One glutamate stands out on the strands that form this binding site, because the binder's CDR2 loop gathers around it, resting against it and holding it through backbone hydrogen bonds. It belongs to the target, the archaeal UPF0201 protein AUI97_03905, and the binder is a nanobody of 119 residues. Every structure and binding outcome here comes from computation rather than experiment.

Target sequence: MSFLVHSETEVRPTEDPEKVKKAVTNILRGEVEVQRVDEWSGKVIIEGKNEPSLERFRMILQRDRIRAAARSVLRRSVEGNRIVFYLNKQAAYAGHISFSAPEGESPLGPIHVIVETEDPDRLIGWLAGQREERRGE

Starting nanobody: EVQLLESGGGEVQPGGSLRLSCAASGFIFSHNIMSWYRQAPGKQREWVSHILIKGLTLYAESVKGRFTISRDNAKNTLYLQMSSLRAEDTAVYYCARLVIYPPGVPDVWGQGTLVTVKP

Numbering runs sequentially along each chain, with no antibody scheme, and the glutamate is target E47. Each trial mutates the binder, building on the best design so far.

Is a gain, a loss or no change in binding predicted from T57F?

Result: Essentially no change. In CDR2, threonine and phenylalanine both keep a backbone hydrogen bond to target K49. The side chain probably matters little because the link runs through the backbone. The binder keeps T57.

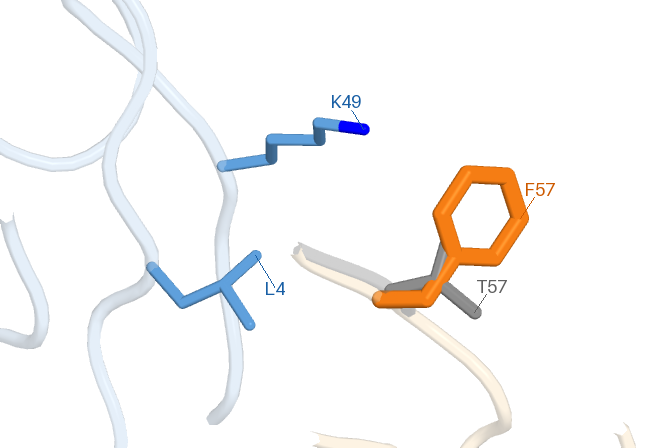
T57F beside target L4 and K49, with the old side chain gray, the new one orange and target residues blue. The close-ups each come from a single predicted structure, whose polar contacts are dashed; the description keeps to bonds found in a majority of the models.

Is the I100T variant expected to outperform the best design so far at binding?

Result: No, it underperforms. I100 in CDR3 rests against target E8, H112 and I114, whereas the threonine variant cannot be placed reliably on the target. A smaller, more polar side chain probably covers this patch less well, and I100 stays.

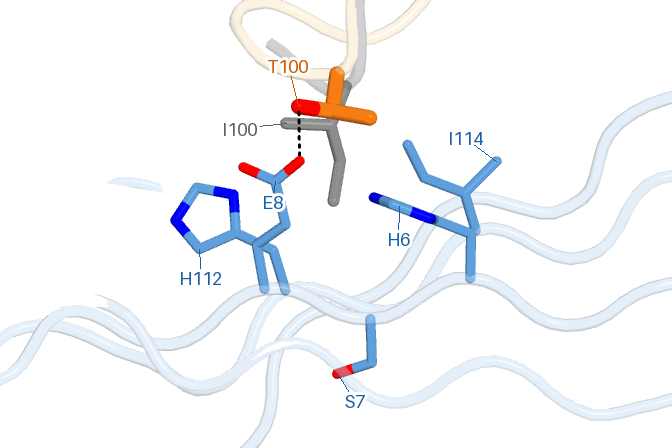
I100T with target H6, E8, H112 and I114.

Does H31R reduce the binder's predicted affinity for the target?

Result: No, it raises it. H31 in CDR1 lies against target Q35. Arginine keeps that contact and adds a hydrogen bond to the backbone of target R36, plausibly thanks to its longer reach. H31R is carried forward.

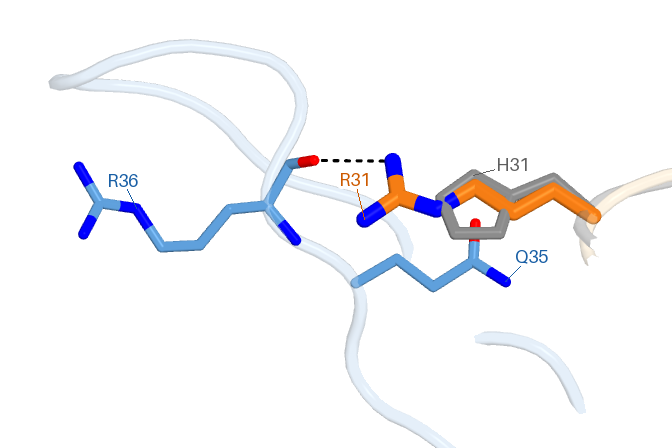
H31R next to target Q35 and R36.

Does I33Q+H50L+I53F make this a better binder in the prediction?

Result: No, a far worse one. Beforehand, binder I33 and I53 both lean on target H6, and binder H50 hydrogen bonds to target E116. The variant has no dependable placement. Leucine cannot make that side-chain bond, glutamine adds polarity and phenylalanine adds bulk, so any of them could be responsible. None is kept.

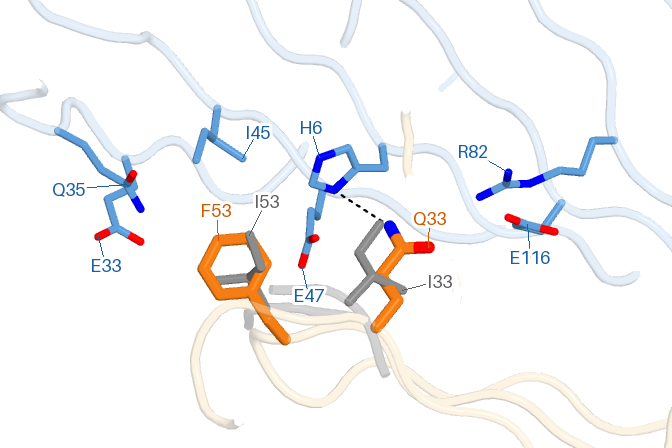
I53F and I33Q among target H6, Q35, I45 and E47.

If R31H+Y101L were the only difference from the best design so far, would predicted binding remain the same?

Result: No, it would fall sharply. R31H undoes the earlier gain, Y101L removes a CDR3 ring that lies against target P102, E103 and H112, and the binding arrangement becomes uncertain. This variant differs from the starting nanobody only by Y101L, which suggests that leucine suits the position poorly. Both mutations are dropped.

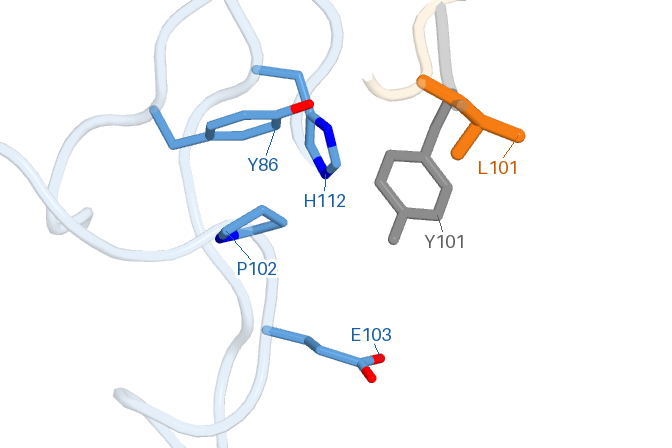
Y101L near target Y86, P102, E103 and H112.

Could K54H+L56M+Y101K strengthen the binder's hold on the target?

Result: Yes, it is predicted to boost binding. In CDR2, K54 forms a salt bridge with target E33. Histidine trades this for hydrogen bonds to target E33 and E47 while keeping the backbone bond to E47, and its ring may fit well between these acids. Binder M56 touches target E31 in place of K49.

In CDR3, K101 holds none of the tyrosine's contacts, and binder P103 leaves target V84, so the tyrosine is dispensable in this combination. H54 is a plausible source of the gain, but it is not tested alone. All three mutations are carried forward.

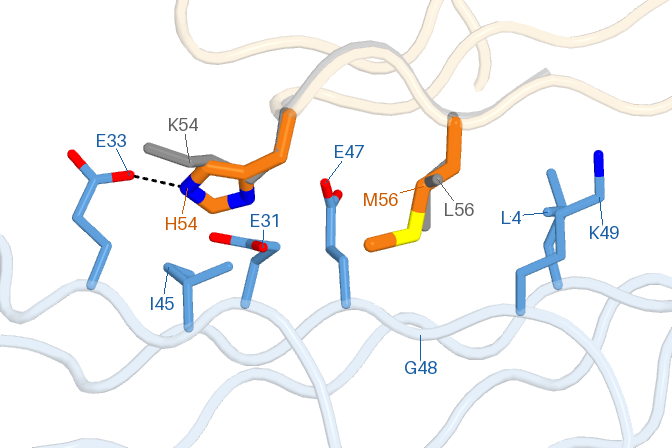
K54H and L56M with target E31, E33, E47, G48 and K49.

Does the prediction show a gain, a loss or no change from I53L+I100F?

Result: No real change. Binder L53 keeps the contact with target H6 and the backbone bond to E47, though it no longer rests against that glutamate. Binder F100 covers the same target residues as isoleucine and also reaches S7. Both positions seem to accept these hydrophobic replacements, at least together, but the isoleucines stay.

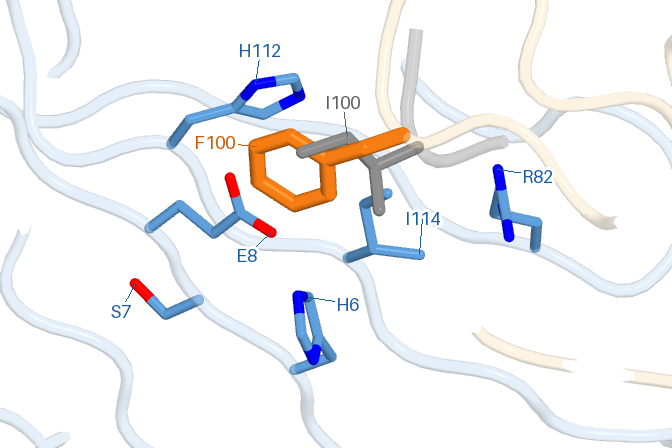
I100F with target H6, S7, E8, H112 and I114.

Is the L58Y+G104K variant predicted to outperform the best design so far?

Result: No, it underperforms by a wide margin. L58 in CDR2 nestles among target S2, F3, L4 and E116, while G104 in CDR3 only grazes target E79 and R82. The variant yields no trustworthy complex. Tyrosine may crowd the leucine's niche, or the loop may need glycine's flexibility. Neither mutation is kept.

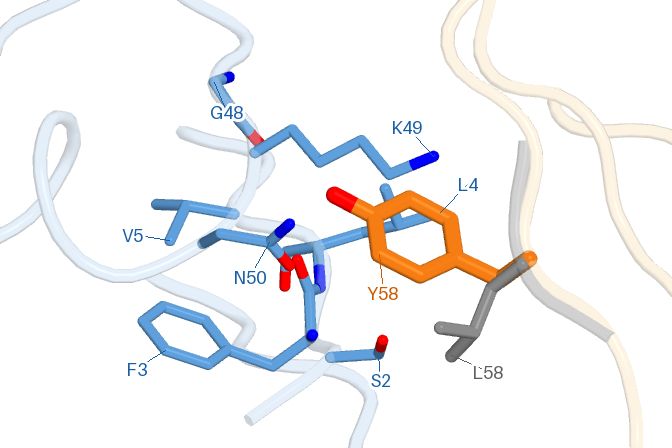
L58Y, with the variant laid onto the earlier design's pose, near target S2, F3, L4 and K49.

Does H54K+V99W+G104Q reduce the binder's computed affinity?

Result: Yes, it reduces it greatly. The binder gives up the histidine that bonds to target E33 and E47, gains a bulky tryptophan at a CDR3 position with no lasting target contact, and again loses G104. Its placement is too uncertain to read new contacts. Earlier designs sit on the target with K54, so the CDR3 mutations probably contribute. All are discarded.

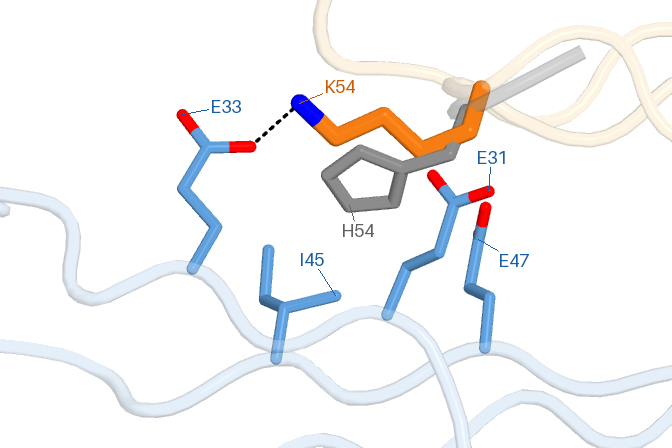
H54K beside target E31, E33, I45 and E47.

Is M56L+P106K expected to make this a better binder?

Result: Yes, a far better one. Restoring binder L56 exchanges the contact with target E31 for the original one with K49. Neither proline nor lysine at CDR3 position 106 holds on to the target, yet nearby binder V105 now settles against target V84 and I114, and binder P103 meets target P102. Binder I53 loses its packing against target E47.

Removing proline may let CDR3 lie more closely on the hydrophobic surface, although this trial cannot separate the two mutations. Both are carried forward.

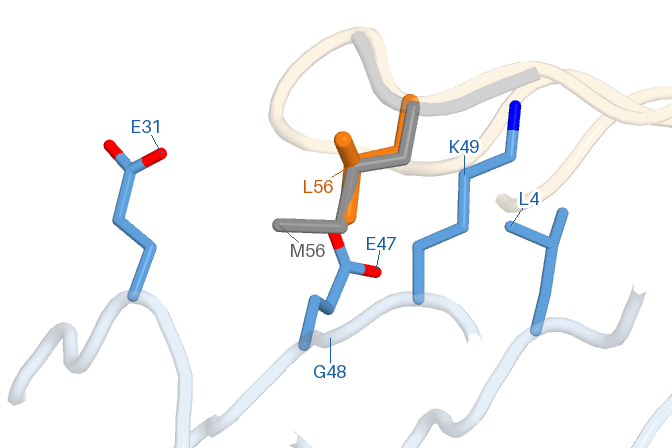
M56L with target E31, E47, G48 and K49.

If L52Y+I53L+P102H were the only difference from the best design so far, would modelled binding remain the same?

Result: No, it would decrease steeply. In CDR2, Y52 adds target H6 to the leucine's contacts with L4 and E47, and binder L53 comes to rest on target E47 while binder H54 stops doing so. In CDR3, proline lies against the target's own P102, but histidine merely brushes target E103. Binder L98 also loses target I114. The new CDR2 contacts may come at the expense of a better fit elsewhere, and the set is rejected.

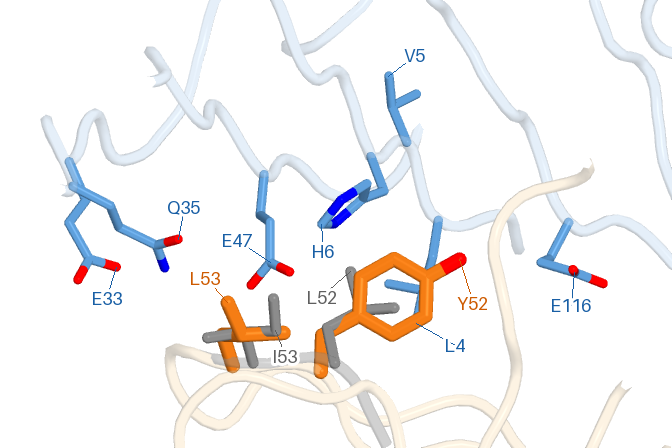
L52Y and I53L near target L4, H6 and E47.

Could H50Y+L98E boost the binder's affinity for the target?

Result: No, it is predicted to weaken binding considerably. Binder Y50 preserves the hydrogen bond to target E116 and also touches N81. In CDR3, E98 forms a salt bridge with target R82, replacing leucine's packing against R82 and I114. Meanwhile, binder V105 comes away from target V84 and I114, and binder P103 from target P102. The new polar links apparently fail to repay the lost hydrophobic cover, and neither mutation stays.

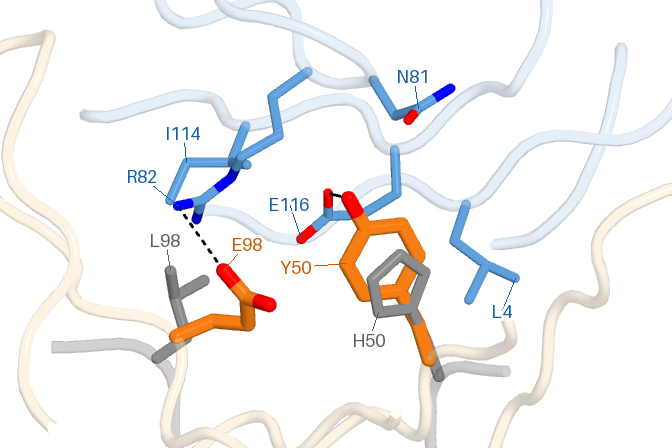
H50Y and L98E with target N81, R82, I114 and E116.

Should we expect a gain, a loss or no change from T57Q+Y59I+V105K?

Result: A loss in predicted binding. In CDR2, position 57 retains its backbone bond to target K49, and position 59 still only skims target E118. The clearer change is in CDR3, where K105 abandons valine's contacts with target V84 and I114, and binder L98 and P102 lose contacts too. That makes V105K the likeliest cause, though it is not isolated. The best design so far stands.

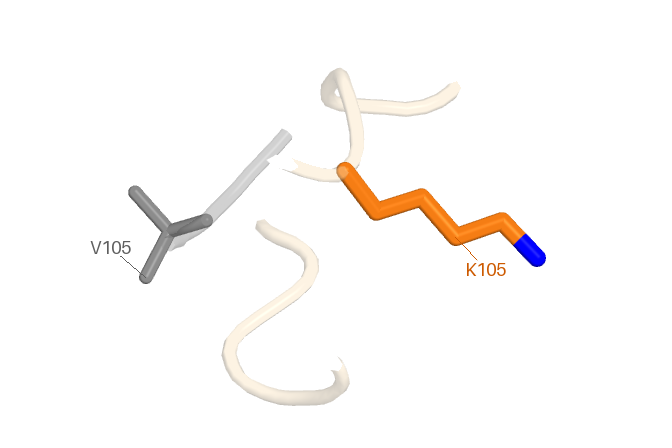
V105K, with the old binder laid onto the new pose and no target residue close enough to be drawn.

Does the L58I+I100Y variant outperform the best design so far in computed binding?

Result: No, it falls far short. Binder I58 still touches target S2, F3 and L4 but no longer E116. Binder Y100 gains hydrogen bonds to target H6 and E8 while losing the contact with H112. Since phenylalanine is tolerated at 100 in an earlier design, tyrosine's hydroxyl or the altered branching at 58 is a likelier problem than ring size. Both mutations are set aside.

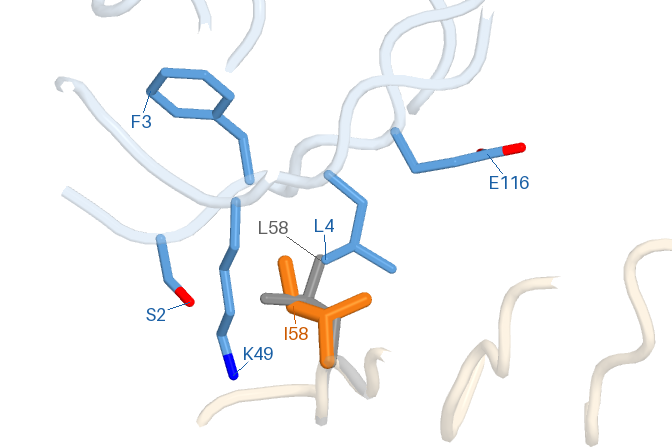
L58I among target S2, F3, L4 and E116.

Does R31L+I53D+V105F lower the binder's expected affinity?

Result: Yes, it lowers it markedly. Before the change, binder R31 touches target Q35, binder I53 touches target H6, and binder V105 lies on target V84 and I114. Afterwards no reliable complex emerges, so contacts cannot identify the cause. Aspartate may be repelled by nearby target E47, and phenylalanine may be too large for valine's place. None is adopted.

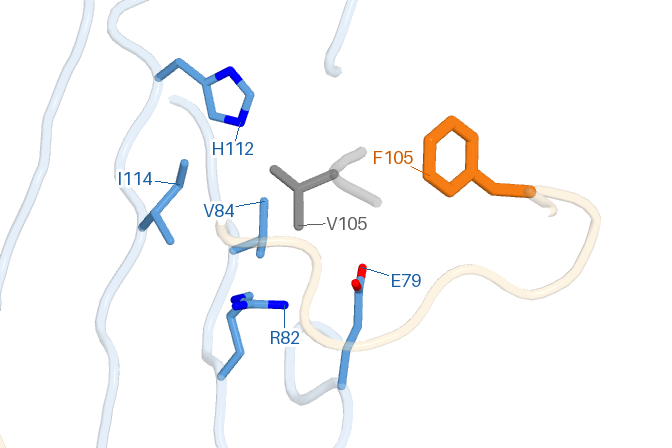
V105F, with the variant laid onto the earlier design's pose, near target R82, V84, H112 and I114.

Does H54Y+I100Q make for a better predicted binder?

Result: No, a much worse one. Binder Y54 keeps the hydrogen bond to target E33 and the backbone bond to E47, but lacks histidine's additional bond to E47. Binder Q100 leaves target I114 and scarcely reaches E8 and H112. The nanobody shifts, and its R31, L98 and P102 lose contacts as well. The result echoes I100T, although either mutation could contribute, and neither is kept.

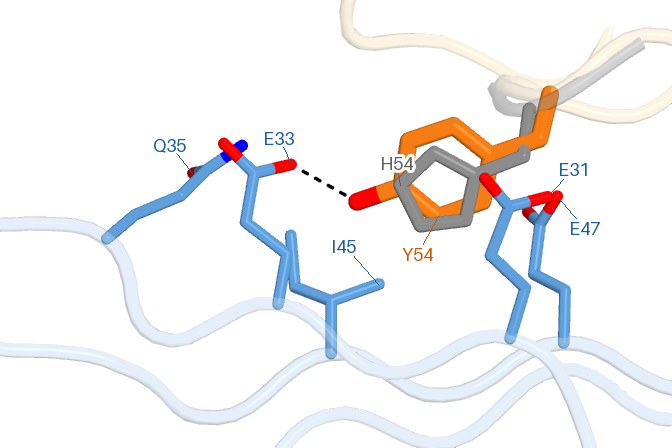
H54Y beside target E31, E33, Q35 and E47.

The best design overall is the one reached with M56L+P106K. Because position 56 is back to leucine, it differs from the start by H31R+K54H+Y101K+P106K. It is predicted to bind far better than the starting nanobody, and its interface is modelled with confidence.

Final nanobody: EVQLLESGGGEVQPGGSLRLSCAASGFIFSRNIMSWYRQAPGKQREWVSHILIHGLTLYAESVKGRFTISRDNAKNTLYLQMSSLRAEDTAVYYCARLVIKPPGVKDVWGQGTLVTVKP

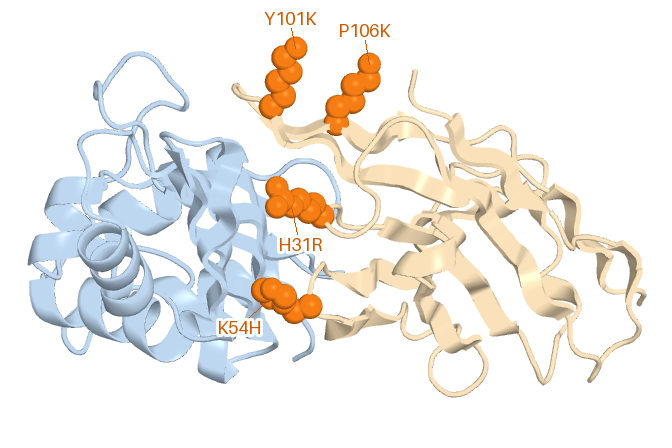
The whole final complex, with the target pale blue, the binder pale orange and the side chains that differ from the start as orange spheres.

What, then, does this target want from a binder? At the acidic patch of target E31, E33 and E47, the predictions favor a hydrogen-bonding histidine at binder position 54, supported by backbone bonds from positions 53, 54 and 57. Around it they favor aliphatic side chains: binder I33 and I53 against target H6, and leucines at 52, 56 and 58. Binder H50 supplies a hydrogen bond to target E116. Arginine at binder position 31, beside target Q35, is the only gain shown by a single mutation, although its bond to target R36 is absent from the final model.

In CDR3, the predictions favor hydrophobic cover over target V84, H112 and I114, supplied by binder L98, I100 and V105. Binder P102 and P103 lie against target P102, binder G104 makes a backbone bond to target Y86, and binder D107 pairs with target R82. The binder's lysines at 101 and 106 make no steady contact, so their role is unresolved.

The predictions argue against polar or charged replacements at binder positions 98, 100 and 105, even when these offer a new hydrogen bond or salt bridge. More tentatively, since the evidence comes only from combined mutations, they argue against replacing G104, putting an acid at 53, or fitting large aromatic rings into positions 50, 52, 53, 54 and 58.